# A Three-Helix Face on an Antitoxin Domain: Residue Swaps in a Designed Minibinder

## The target and its site

The target was an antitoxin Xre/MbcA/ParS-like toxin-binding domain-containing protein from Sphingomonadales, and the chain shown may be only one domain of it. The binder was a 94-residue helical minibinder. Structures and changes in binding alike were computed, and nothing here was measured at the bench.

Target sequence: MSDPVETPTPKRGPVRFRRADAPRLQPDDARRQGEITRIAFQRLGREGAIAFLNSDNAELGTRPLDLATSSAQGFASVEAALGRLPVPAATEA

Starting binder sequence: SDTIRKILSYIRELKYVLDQGDPEAFKEAAKEILEKLEKLELKIQNPALQEFYFRLLLFADRVKNESEEEVKESKERFREYIDEYWRPMLEMLQ

Structure prediction before any mutation:
């Protein structure tokens, strides 16, 4: 089965639209954003985490911060990508 | 408590600076907040406050690399992020 169309479908109780009008961050989205941020900073350091989370990532197809924020599956993909990154030498440079 | 009130006032100052529209001023204000948080000995504090600071730095960094049109959108998203996420997080810390 291919990816379903991303058109809005009915049958959503509390969350009815995630389009331009809806708030960008739901509580679960905000929690994932915070968690991936913490994990990235711990693994890559301040500069590395900022570069990773805010830059388009070809393997993920988007900015990792946005992907991890948008869904649990996105979070898992970003976490896995973090685990595959070489850790900078134990110190800075 | 008084620590939470101080953190809240710092965040409000950041929002005010962001509304002035200068991404570099916002980045500088975020650095000042880190220094103030370190004076509060935040090393022992809840990791959520560190995550919040890091998210501010991420947002400021993104804005610095954006065009003027993109900054307008990012500013609006940041304000919504603060209002939607920051308040609930504060309640959880208290």
């Amino acid at each position: 089965m291919s990816d379903p169309v991303e058109t809005p479908t009915p049958k959503r109780g509390p969350v009815r639209f995630r389009r331009a009008d809806a708030p960008r961050l739901q509580p679960d989205d905000a929690r994932r954003q915070g968690e991936i941020t913490r994990i990235a900073f711990q693994r890559l350091g301040r500069e590395g985490a900022i570069a990773f989370l805010n830059s388009d990532n070809a393997e993920l197809g988007t900015r990792p911060l946005d992907l991890a924020t948008s869904s649990a599956q996105g979070f898992a993909s970003v976490e896995a990508a973090l685990g595959r990154l070489p850790v900078p030498a134990a110190t800075e440079a | 408590s008084d620590t939470i009130r101080k953190i809240l006032s710092y965040i409000r100052e950041l929002k005010y600076v962001l509304d002035q529209g200068d991404p570099e001023a916002f980045k500088e204000a975020a650095k000042e907040i880190l220094e103030k948080l370190e004076k509060l000995e935040l090393k022992i504090q809840n990791p959520a406050l560190q995550e919040f600071y890091f998210r501010l730095l991420l947002f400021a960094d993104r804005v610095k690399n954006e065009s003027e049109e993109e900054v307008k959108e990012s500013k609006e998203r940041f304000r919504e992020y603060i209002d939607e996420y920051w308040r609930p997080m504060l309640e959880m810390l208290q």

The site on the target combined a nonpolar patch (Phe41, Ile50, Leu53, Leu65) with polar residues (Gln33, Thr37, Asn54) and several charges: Arg38, Arg46 and Arg63 were positive, Asp66 negative. The target's loops added Phe17 and Leu25 at the edge.

The starting binder met this surface mainly with its third helix. There Leu58 sat on the target's Phe41, Ile50 and Leu53, Arg55 reached Gln33 and Thr37, and Asp61 and Arg62 lay near Asn54 and Asp66. Each mutant below was compared with the reference, meaning the best design up to that point.

## The third helix

The first mutant carried Asp61Lys/Glu66Arg. In the reference, Asp61 packed against the target's Ile50 and hydrogen-bonded to Asn54, while Glu66, in the loop after the third helix, only grazed Arg63. Due to Asp61Lys/Glu66Arg, the interaction was predicted to be severely undermined, and the reference stood. The model gave no trustworthy placement, so no new contacts could be read. Both swaps put positive charge near a target surface that already held Arg63, which probably contributed, though the two effects cannot be separated.

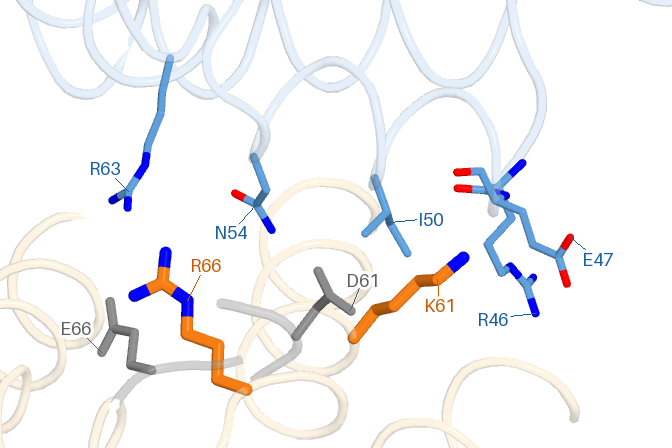
Close-up of Asp61Lys/Glu66Arg laid onto the earlier design's pose, with the old side chains gray, the new ones orange, and the target's Arg46, Glu47, Ile50, Asn54 and Arg63 blue. Each close-up shows one of several predicted models, with close polar atoms joined by dashes; the text counts only contacts that most of the models share.

The next mutant was Phe54Leu/Tyr81Ala. Phe54 had packed on the target's Phe41, and Tyr81, on the fourth helix, had come only marginally near Gln33. According to the prediction, Phe54Leu/Tyr81Ala made the binder about as good at holding the target as before, and the reference was kept. Leu54 lay against the target's Thr37 and Phe41, Ala81 had no lasting contact, and the binder's Arg55 no longer packed on Gln33. Leucine is nonpolar like phenylalanine, so it could plausibly still cover Phe41.

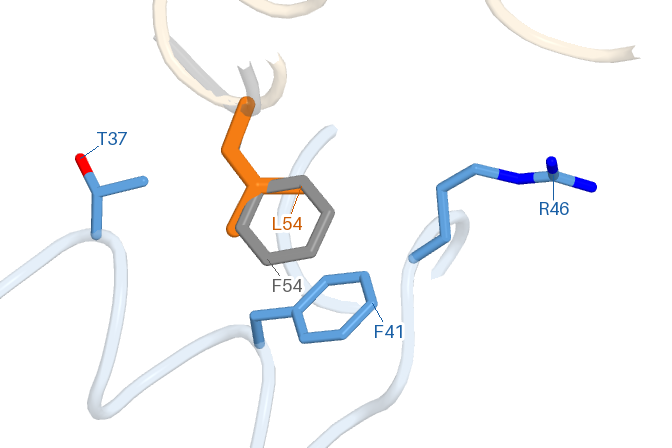
Close-up of Phe54Leu with the target's Thr37, Phe41 and Arg46.

Arg55Gln/Leu58Thr followed. Arg55 had hydrogen-bonded to the target's Gln33 and packed on Gln33 and Thr37; Leu58 had covered Phe41, Ile50 and Leu53, with its backbone hydrogen-bonded to Asn54. Versus the reference, Arg55Gln/Leu58Thr was predicted to bind far worse, and it was not carried forward. No reliable pose emerged from which to read contacts. Threonine is smaller and more polar than leucine, a likely handicap against a nonpolar patch, but the share due to Arg55Gln remained unknown.

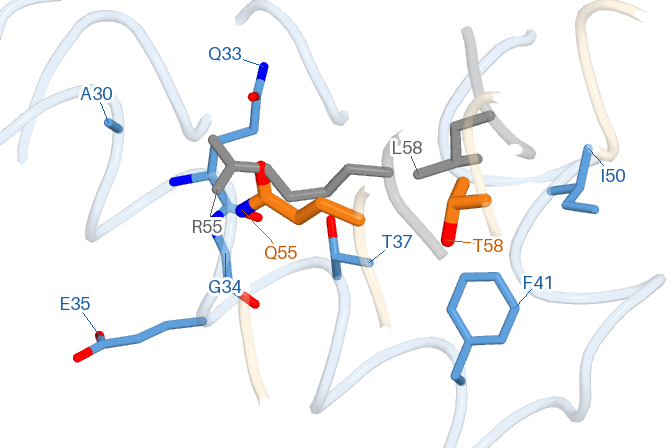
Close-up of Arg55Gln/Leu58Thr laid onto the earlier design's pose, with the target's Ala30, Gln33, Gly34, Glu35, Thr37, Phe41 and Ile50.

## The second helix and position 54

Leu34Phe was a single swap on the second helix, at a residue with no lasting contact to the target. Due to Leu34Phe, the interaction was predicted to be reinforced, and this mutant became the reference. Phe34 packed on the target's Ile50, as the binder's Leu57 now did too, and the backbone of Glu38 hydrogen-bonded to the target's Arg46. Arg55 lost its packing on Gln33. The larger aromatic side chain probably helped by covering more nonpolar surface.

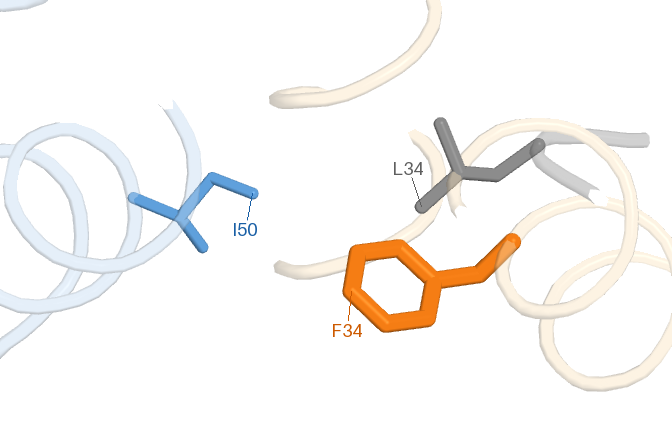
Close-up of Leu34Phe, with the old binder laid onto the new pose and the target's Ile50 drawn.

Phe54Trp/Glu73Ser was built on that design. Phe54 packed on the target's Thr37 and Phe41, while Glu73, on the fourth helix, had no steady partner. According to the prediction, Phe54Trp/Glu73Ser made the binder better at holding the target, and both swaps were carried forward. Trp54 kept Thr37 and Phe41 and added Arg38; Ser73 touched nothing steadily. The pose shifted, bringing the binder's Glu38 and Glu41 onto the target's Arg46 and Arg55 onto Thr37, while Arg62 lost its hydrogen bond to Asn54. Tryptophan's broader aromatic surface may account for part of the gain.

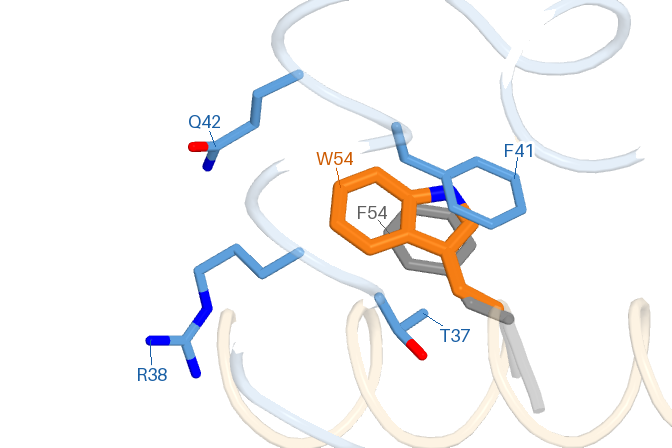
Close-up of Phe54Trp, with the old binder laid onto the new pose and the target's Thr37, Arg38, Phe41 and Gln42 drawn.

The following mutant was Glu38Ile/Glu80Ala. Glu38 had engaged the target's Arg46 through packing, a salt bridge and a backbone hydrogen bond; Glu80, on the fourth helix, was only marginally close to Ala22. Versus the reference, Glu38Ile/Glu80Ala was predicted to bind better, so both swaps entered the new reference. Ile38 kept only the packing on Arg46, Ala80 had no steady contact, and Arg55 regained its packing on Gln33. The contacts do not clearly explain the gain, since a salt bridge was given up, although the binder's Glu41 still paired with Arg46.

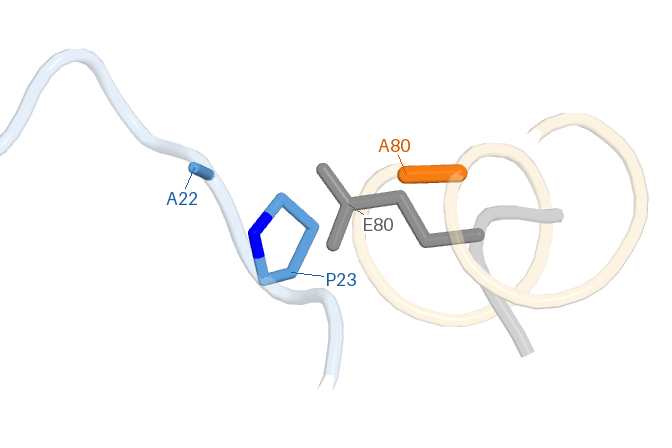
Close-up of Glu80Ala with the target's Ala22 and Pro23.

## The third helix around Trp54 and Leu58

Trp54Val/Glu66Gln returned to position 54. Trp54 packed on the target's Arg38 and Phe41, and Glu66 formed a salt bridge with Arg63. Due to Trp54Val/Glu66Gln, the interaction was predicted to be badly undermined, and the reference was retained. The pose came out different: Val54 packed only on Thr37, and Gln66 came just within reach of Arg16. Valine offers much less surface than tryptophan, and glutamine lacks the charge to pair with Arg63; either loss, or both, could lie behind the result.

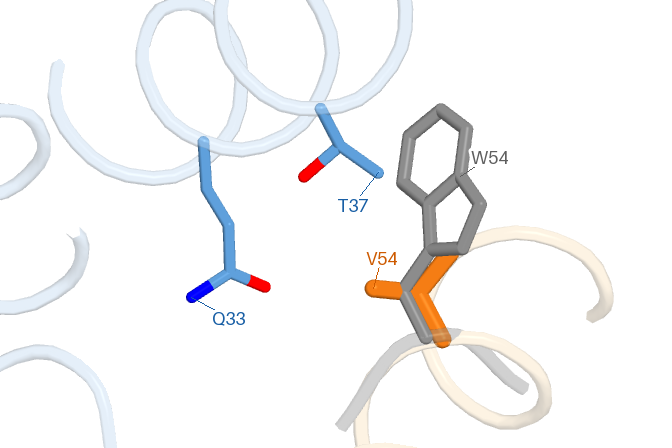
Close-up of Trp54Val, with the old binder laid onto the new pose and the target's Gln33 and Thr37 drawn.

Leu58Phe/Ala80Thr came next. In the reference, Leu58 packed on the target's Thr37, Phe41, Ile50, Leu53 and Leu65, with its backbone hydrogen-bonded to Asn54; Ala80 had no steady contact. According to the prediction, Leu58Phe/Ala80Thr made the binder far worse at holding the target, and the reference did not change. Phe58 kept most of these contacts and the backbone hydrogen bond, and added packing on Asn54, but it lost Phe41 and the pose differed. Thr80 touched nothing steadily. Phenylalanine may simply have been too large for the space leucine filled.

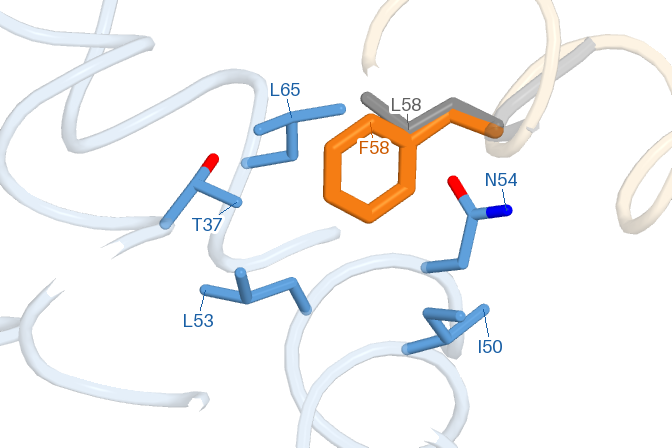
Close-up of Leu58Phe, with the old binder laid onto the new pose and the target's Thr37, Ile50, Leu53, Asn54 and Leu65 drawn.

Arg55Thr/Leu58Glu altered two neighbors in the interface. Arg55 hydrogen-bonded to the target's Gln33 and packed on Gln33, Gly34 and Thr37, while Leu58 held the nonpolar contacts just described. Versus the reference, Arg55Thr/Leu58Glu was predicted to bind far worse, and neither swap was kept. The model could not place this mutant with confidence. A charged glutamate facing a nonpolar patch is a likely cause, but the loss of the long arginine was not tested apart from it.

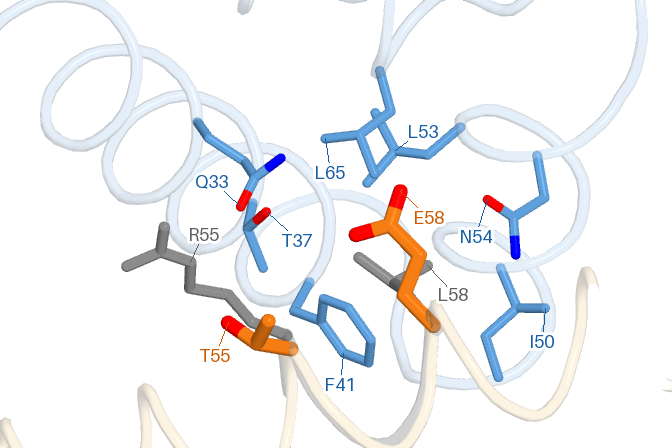
Close-up of Arg55Thr/Leu58Glu laid onto the earlier design's pose, with the target's Gln33, Thr37, Phe41, Ile50, Leu53, Asn54 and Leu65.

Glu76Ala was a single swap on the fourth helix, where Glu76 had no steady contact with the target. Due to Glu76Ala, the interaction was predicted to be essentially undisturbed, and the reference was left as it was. Ala76 came only faintly near the target's Pro23. With so little contact before or after, a small effect was unsurprising.

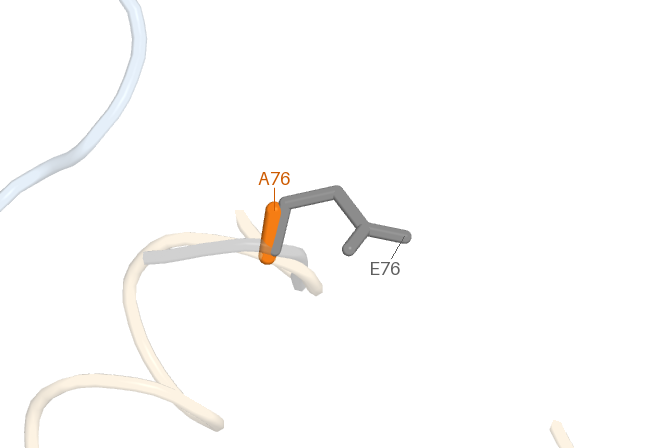
Close-up of Glu76Ala, where no target residue is close enough to be drawn.

Trp54Val/Arg55Leu changed adjacent residues. Trp54 packed on the target's Arg38 and Phe41; Arg55 hydrogen-bonded to Gln33 and packed on Gln33, Gly34 and Thr37. According to the prediction, Trp54Val/Arg55Leu made the binder far worse at holding the target, and the reference stayed in place. Val54 retained only Phe41, Leu55 retained only packing on Gln33, and in the shifted pose Leu58 no longer met Phe41. The smaller side chain at 54 and the loss of polarity at 55 may both have mattered.

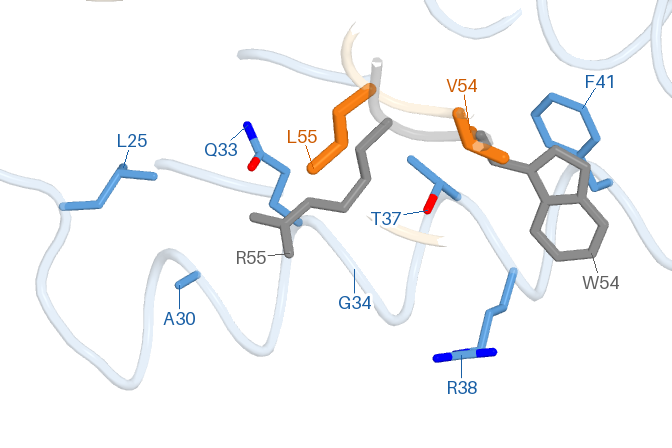
Close-up of Trp54Val/Arg55Leu with the target's Leu25, Ala30, Gln33, Gly34, Thr37, Arg38 and Phe41.

## The second and fourth helices

Phe34Trp/Pro88Gly joined a swap on the second helix to one on the fourth. Phe34 packed on the target's Ile50, and Pro88 had no steady contact. Versus the reference, Phe34Trp/Pro88Gly was predicted to bind better, and both swaps were carried forward. Neither Trp34 nor Gly88 made a lasting contact. Instead the pose shifted: the binder's Arg77 packed on and formed a salt bridge with the target's Asp66, and Tyr81 hydrogen-bonded to the same residue. The opposite charges of Arg77 and Asp66 suit each other, but how the two swaps produced the shift is not evident from the contacts.

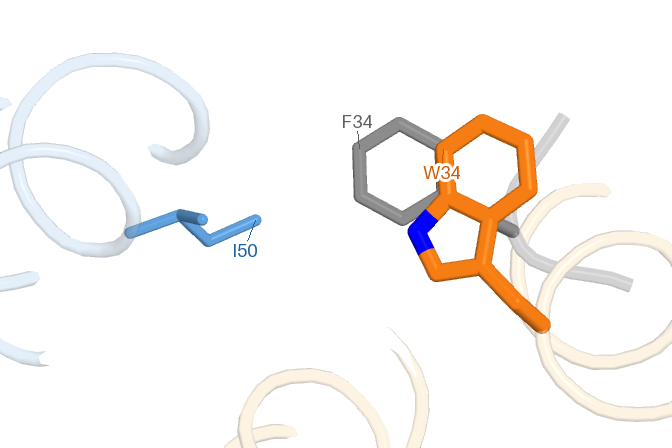
Close-up of Phe34Trp with the target's Ile50.

Glu41Gln/Ile82Phe followed. Glu41, on the second helix, formed a salt bridge with the target's Arg46, and Ile82, on the fourth, skimmed Phe17. Due to Glu41Gln/Ile82Phe, the interaction was predicted to be undermined, and the reference was not replaced. Gln41 kept a hydrogen bond to Arg46, but Phe82 had no steady contact. Elsewhere, Arg55 lost its hydrogen bond to the backbone of Ala30 and its packing on Gln33, and Arg77 lost its packing on Asp66. Removing the negative charge opposite Arg46 probably contributed, without being isolated from Ile82Phe.

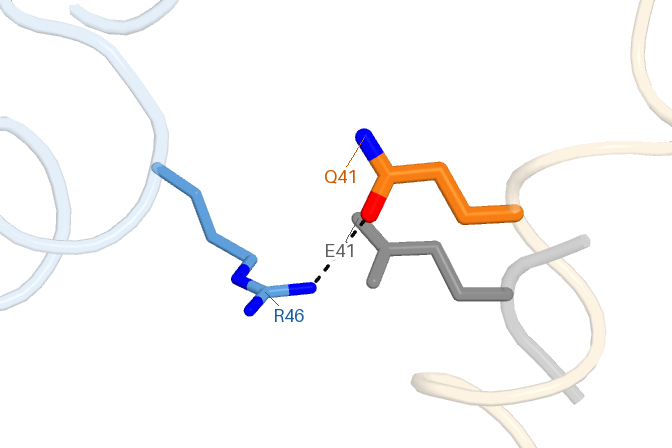
Close-up of Glu41Gln with the target's Arg46.

In Glu68Val/Tyr81Gln both swaps lay on the fourth helix. Glu68 had no steady contact; Tyr81 packed on the target's Leu25 and hydrogen-bonded to Asp66. According to the prediction, Glu68Val/Tyr81Gln made the binder neither clearly better nor clearly worse at holding the target, so the reference was kept. Val68 touched nothing steadily, and Gln81 hydrogen-bonded to Gln33 instead. The binder's Arg12 gained packing on Phe17, while Arg55 lost its contacts with Ala30 and Gln33, and Arg77 its packing on Asp66. Glutamine's ability to form a replacement hydrogen bond may have softened the change.

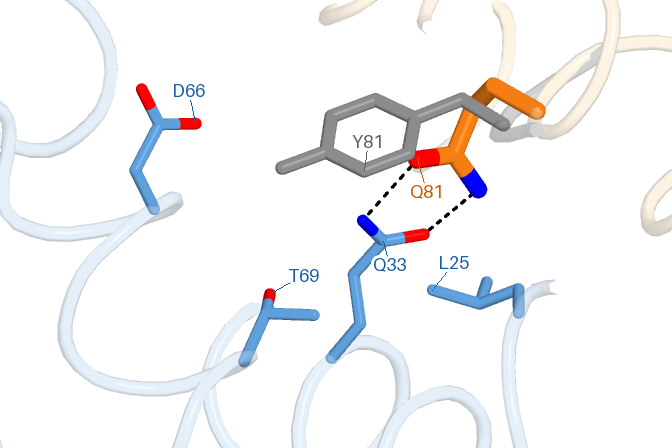
Close-up of Tyr81Gln with the target's Leu25, Gln33, Asp66 and Thr69.

Asp22Ser was a single swap in a binder loop, at a residue without steady contact to the target. Versus the reference, Asp22Ser was predicted to bind about equally well, and it was not adopted. Ser22 made no steady contact either, consistent with a position outside the interface.

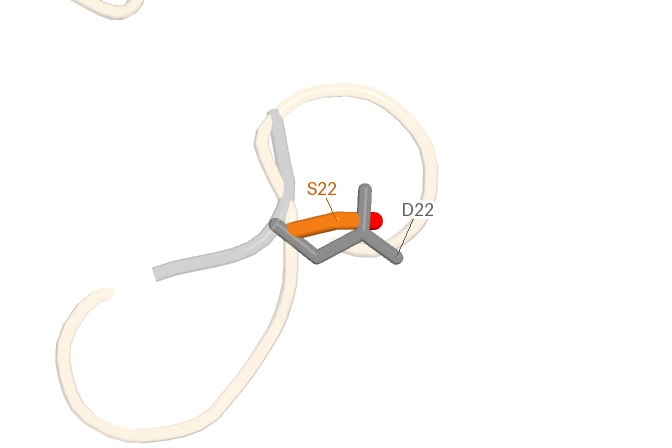
Close-up of Asp22Ser, with the old binder laid onto the new pose and no target residue close enough to be drawn.

## Arg55, Leu57 and Leu58

Arg55Trp/Leu57Met altered two third-helix residues. Arg55 hydrogen-bonded to the target's Gln33 and to the backbone of Ala30, and packed on Gln33, Gly34 and Thr37; Leu57 packed on Arg46 and Ile50. Due to Arg55Trp/Leu57Met, the interaction was predicted to be heavily undermined, leaving the reference unchanged. Trp55 kept only the hydrogen bond to Gln33, whereas Met57 preserved both of leucine's contacts. The fourth helix also lost the contacts of Arg77 and Tyr81 with Asp66. Tryptophan's bulk and lack of charge probably made it a poor stand-in for arginine.

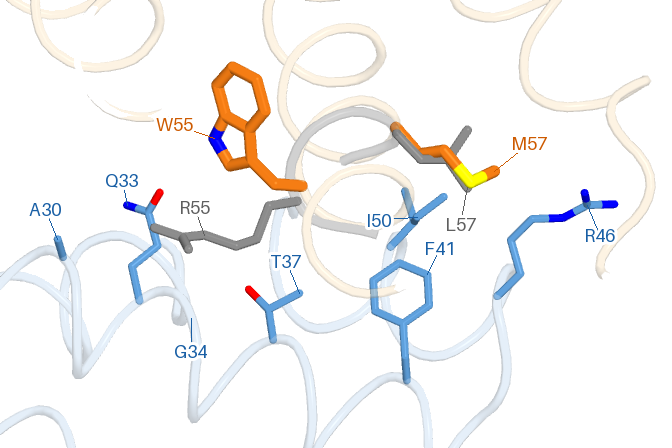
Close-up of Arg55Trp/Leu57Met with the target's Ala30, Gln33, Gly34, Thr37, Phe41, Arg46 and Ile50.

Ile38Phe/Leu58Glu paired a second-helix swap with one on the third. Ile38 lay only loosely against the target's Arg46, while Leu58 packed on Thr37, Phe41, Ile50, Leu53 and Leu65 and hydrogen-bonded through its backbone to Asn54. According to the prediction, Ile38Phe/Leu58Glu made the binder far worse at holding the target, and the reference remained. No dependable pose was obtained. Glutamate's charge was again poorly matched to the nonpolar patch, a probable cause, although Ile38Phe was not tested alone.

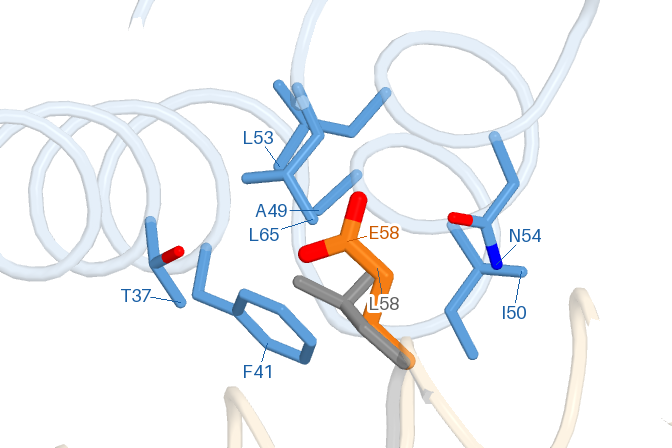
Close-up of Leu58Glu laid onto the earlier design's pose, with the target's Thr37, Phe41, Ala49, Ile50, Leu53, Asn54 and Leu65.

## The final design

The best design overall was the Phe34Trp/Pro88Gly mutant. Relative to the start it carried Leu34Trp, Glu38Ile, Phe54Trp, Glu73Ser, Glu80Ala and Pro88Gly. It was predicted to bind far better than the starting binder, with a confidently modelled interface.

Final binder sequence: SDTIRKILSYIRELKYVLDQGDPEAFKEAAKEIWEKLIKLELKIQNPALQEFYWRLLLFADRVKNESEEEVKSSKERFRAYIDEYWRGMLEMLQ

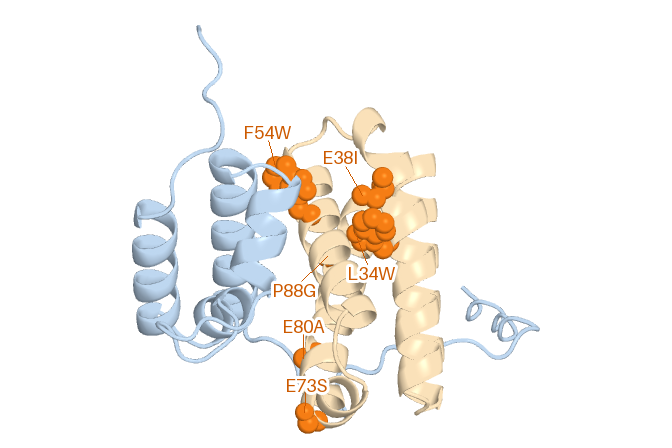
The whole final complex, with the target pale blue, the binder pale orange, and the side chains that differ from the start shown as orange spheres.

## What this target wants from a binder

The predictions favored a nonpolar core on the third helix. Position 58 called for leucine against the target's Phe41, Ile50, Leu53 and Leu65: threonine, glutamate and phenylalanine all accompanied large predicted losses, though always beside a second swap. Position 54 favored a broad aromatic side chain over Phe41 and Arg38. Leucine was tolerated there in place of phenylalanine, but both mutants with valine in place of tryptophan were predicted to be far worse.

Position 55 favored arginine, which combined hydrogen bonding with packing near Gln33. Glutamine, threonine, leucine and tryptophan each coincided with a large predicted loss, again never in isolation.

Charge placement also appeared to matter. Acidic residues at 41 and 66 suited the target's Arg46 and Arg63, Asp61 suited Asn54, and Arg77 suited Asp66. Added positive charge at 61 and 66 is best avoided, as is a charged residue at 58.

On the second helix, phenylalanine at 34 was predicted to improve on leucine by itself; tryptophan there and isoleucine at 38 were favored only in combination with other swaps. Positions 22 and 76 tolerated their single swaps, and position 81 tolerated change within pairs. Such peripheral sites seem to offer freedom, while 54, 55 and 58 are the ones the predictions favor protecting.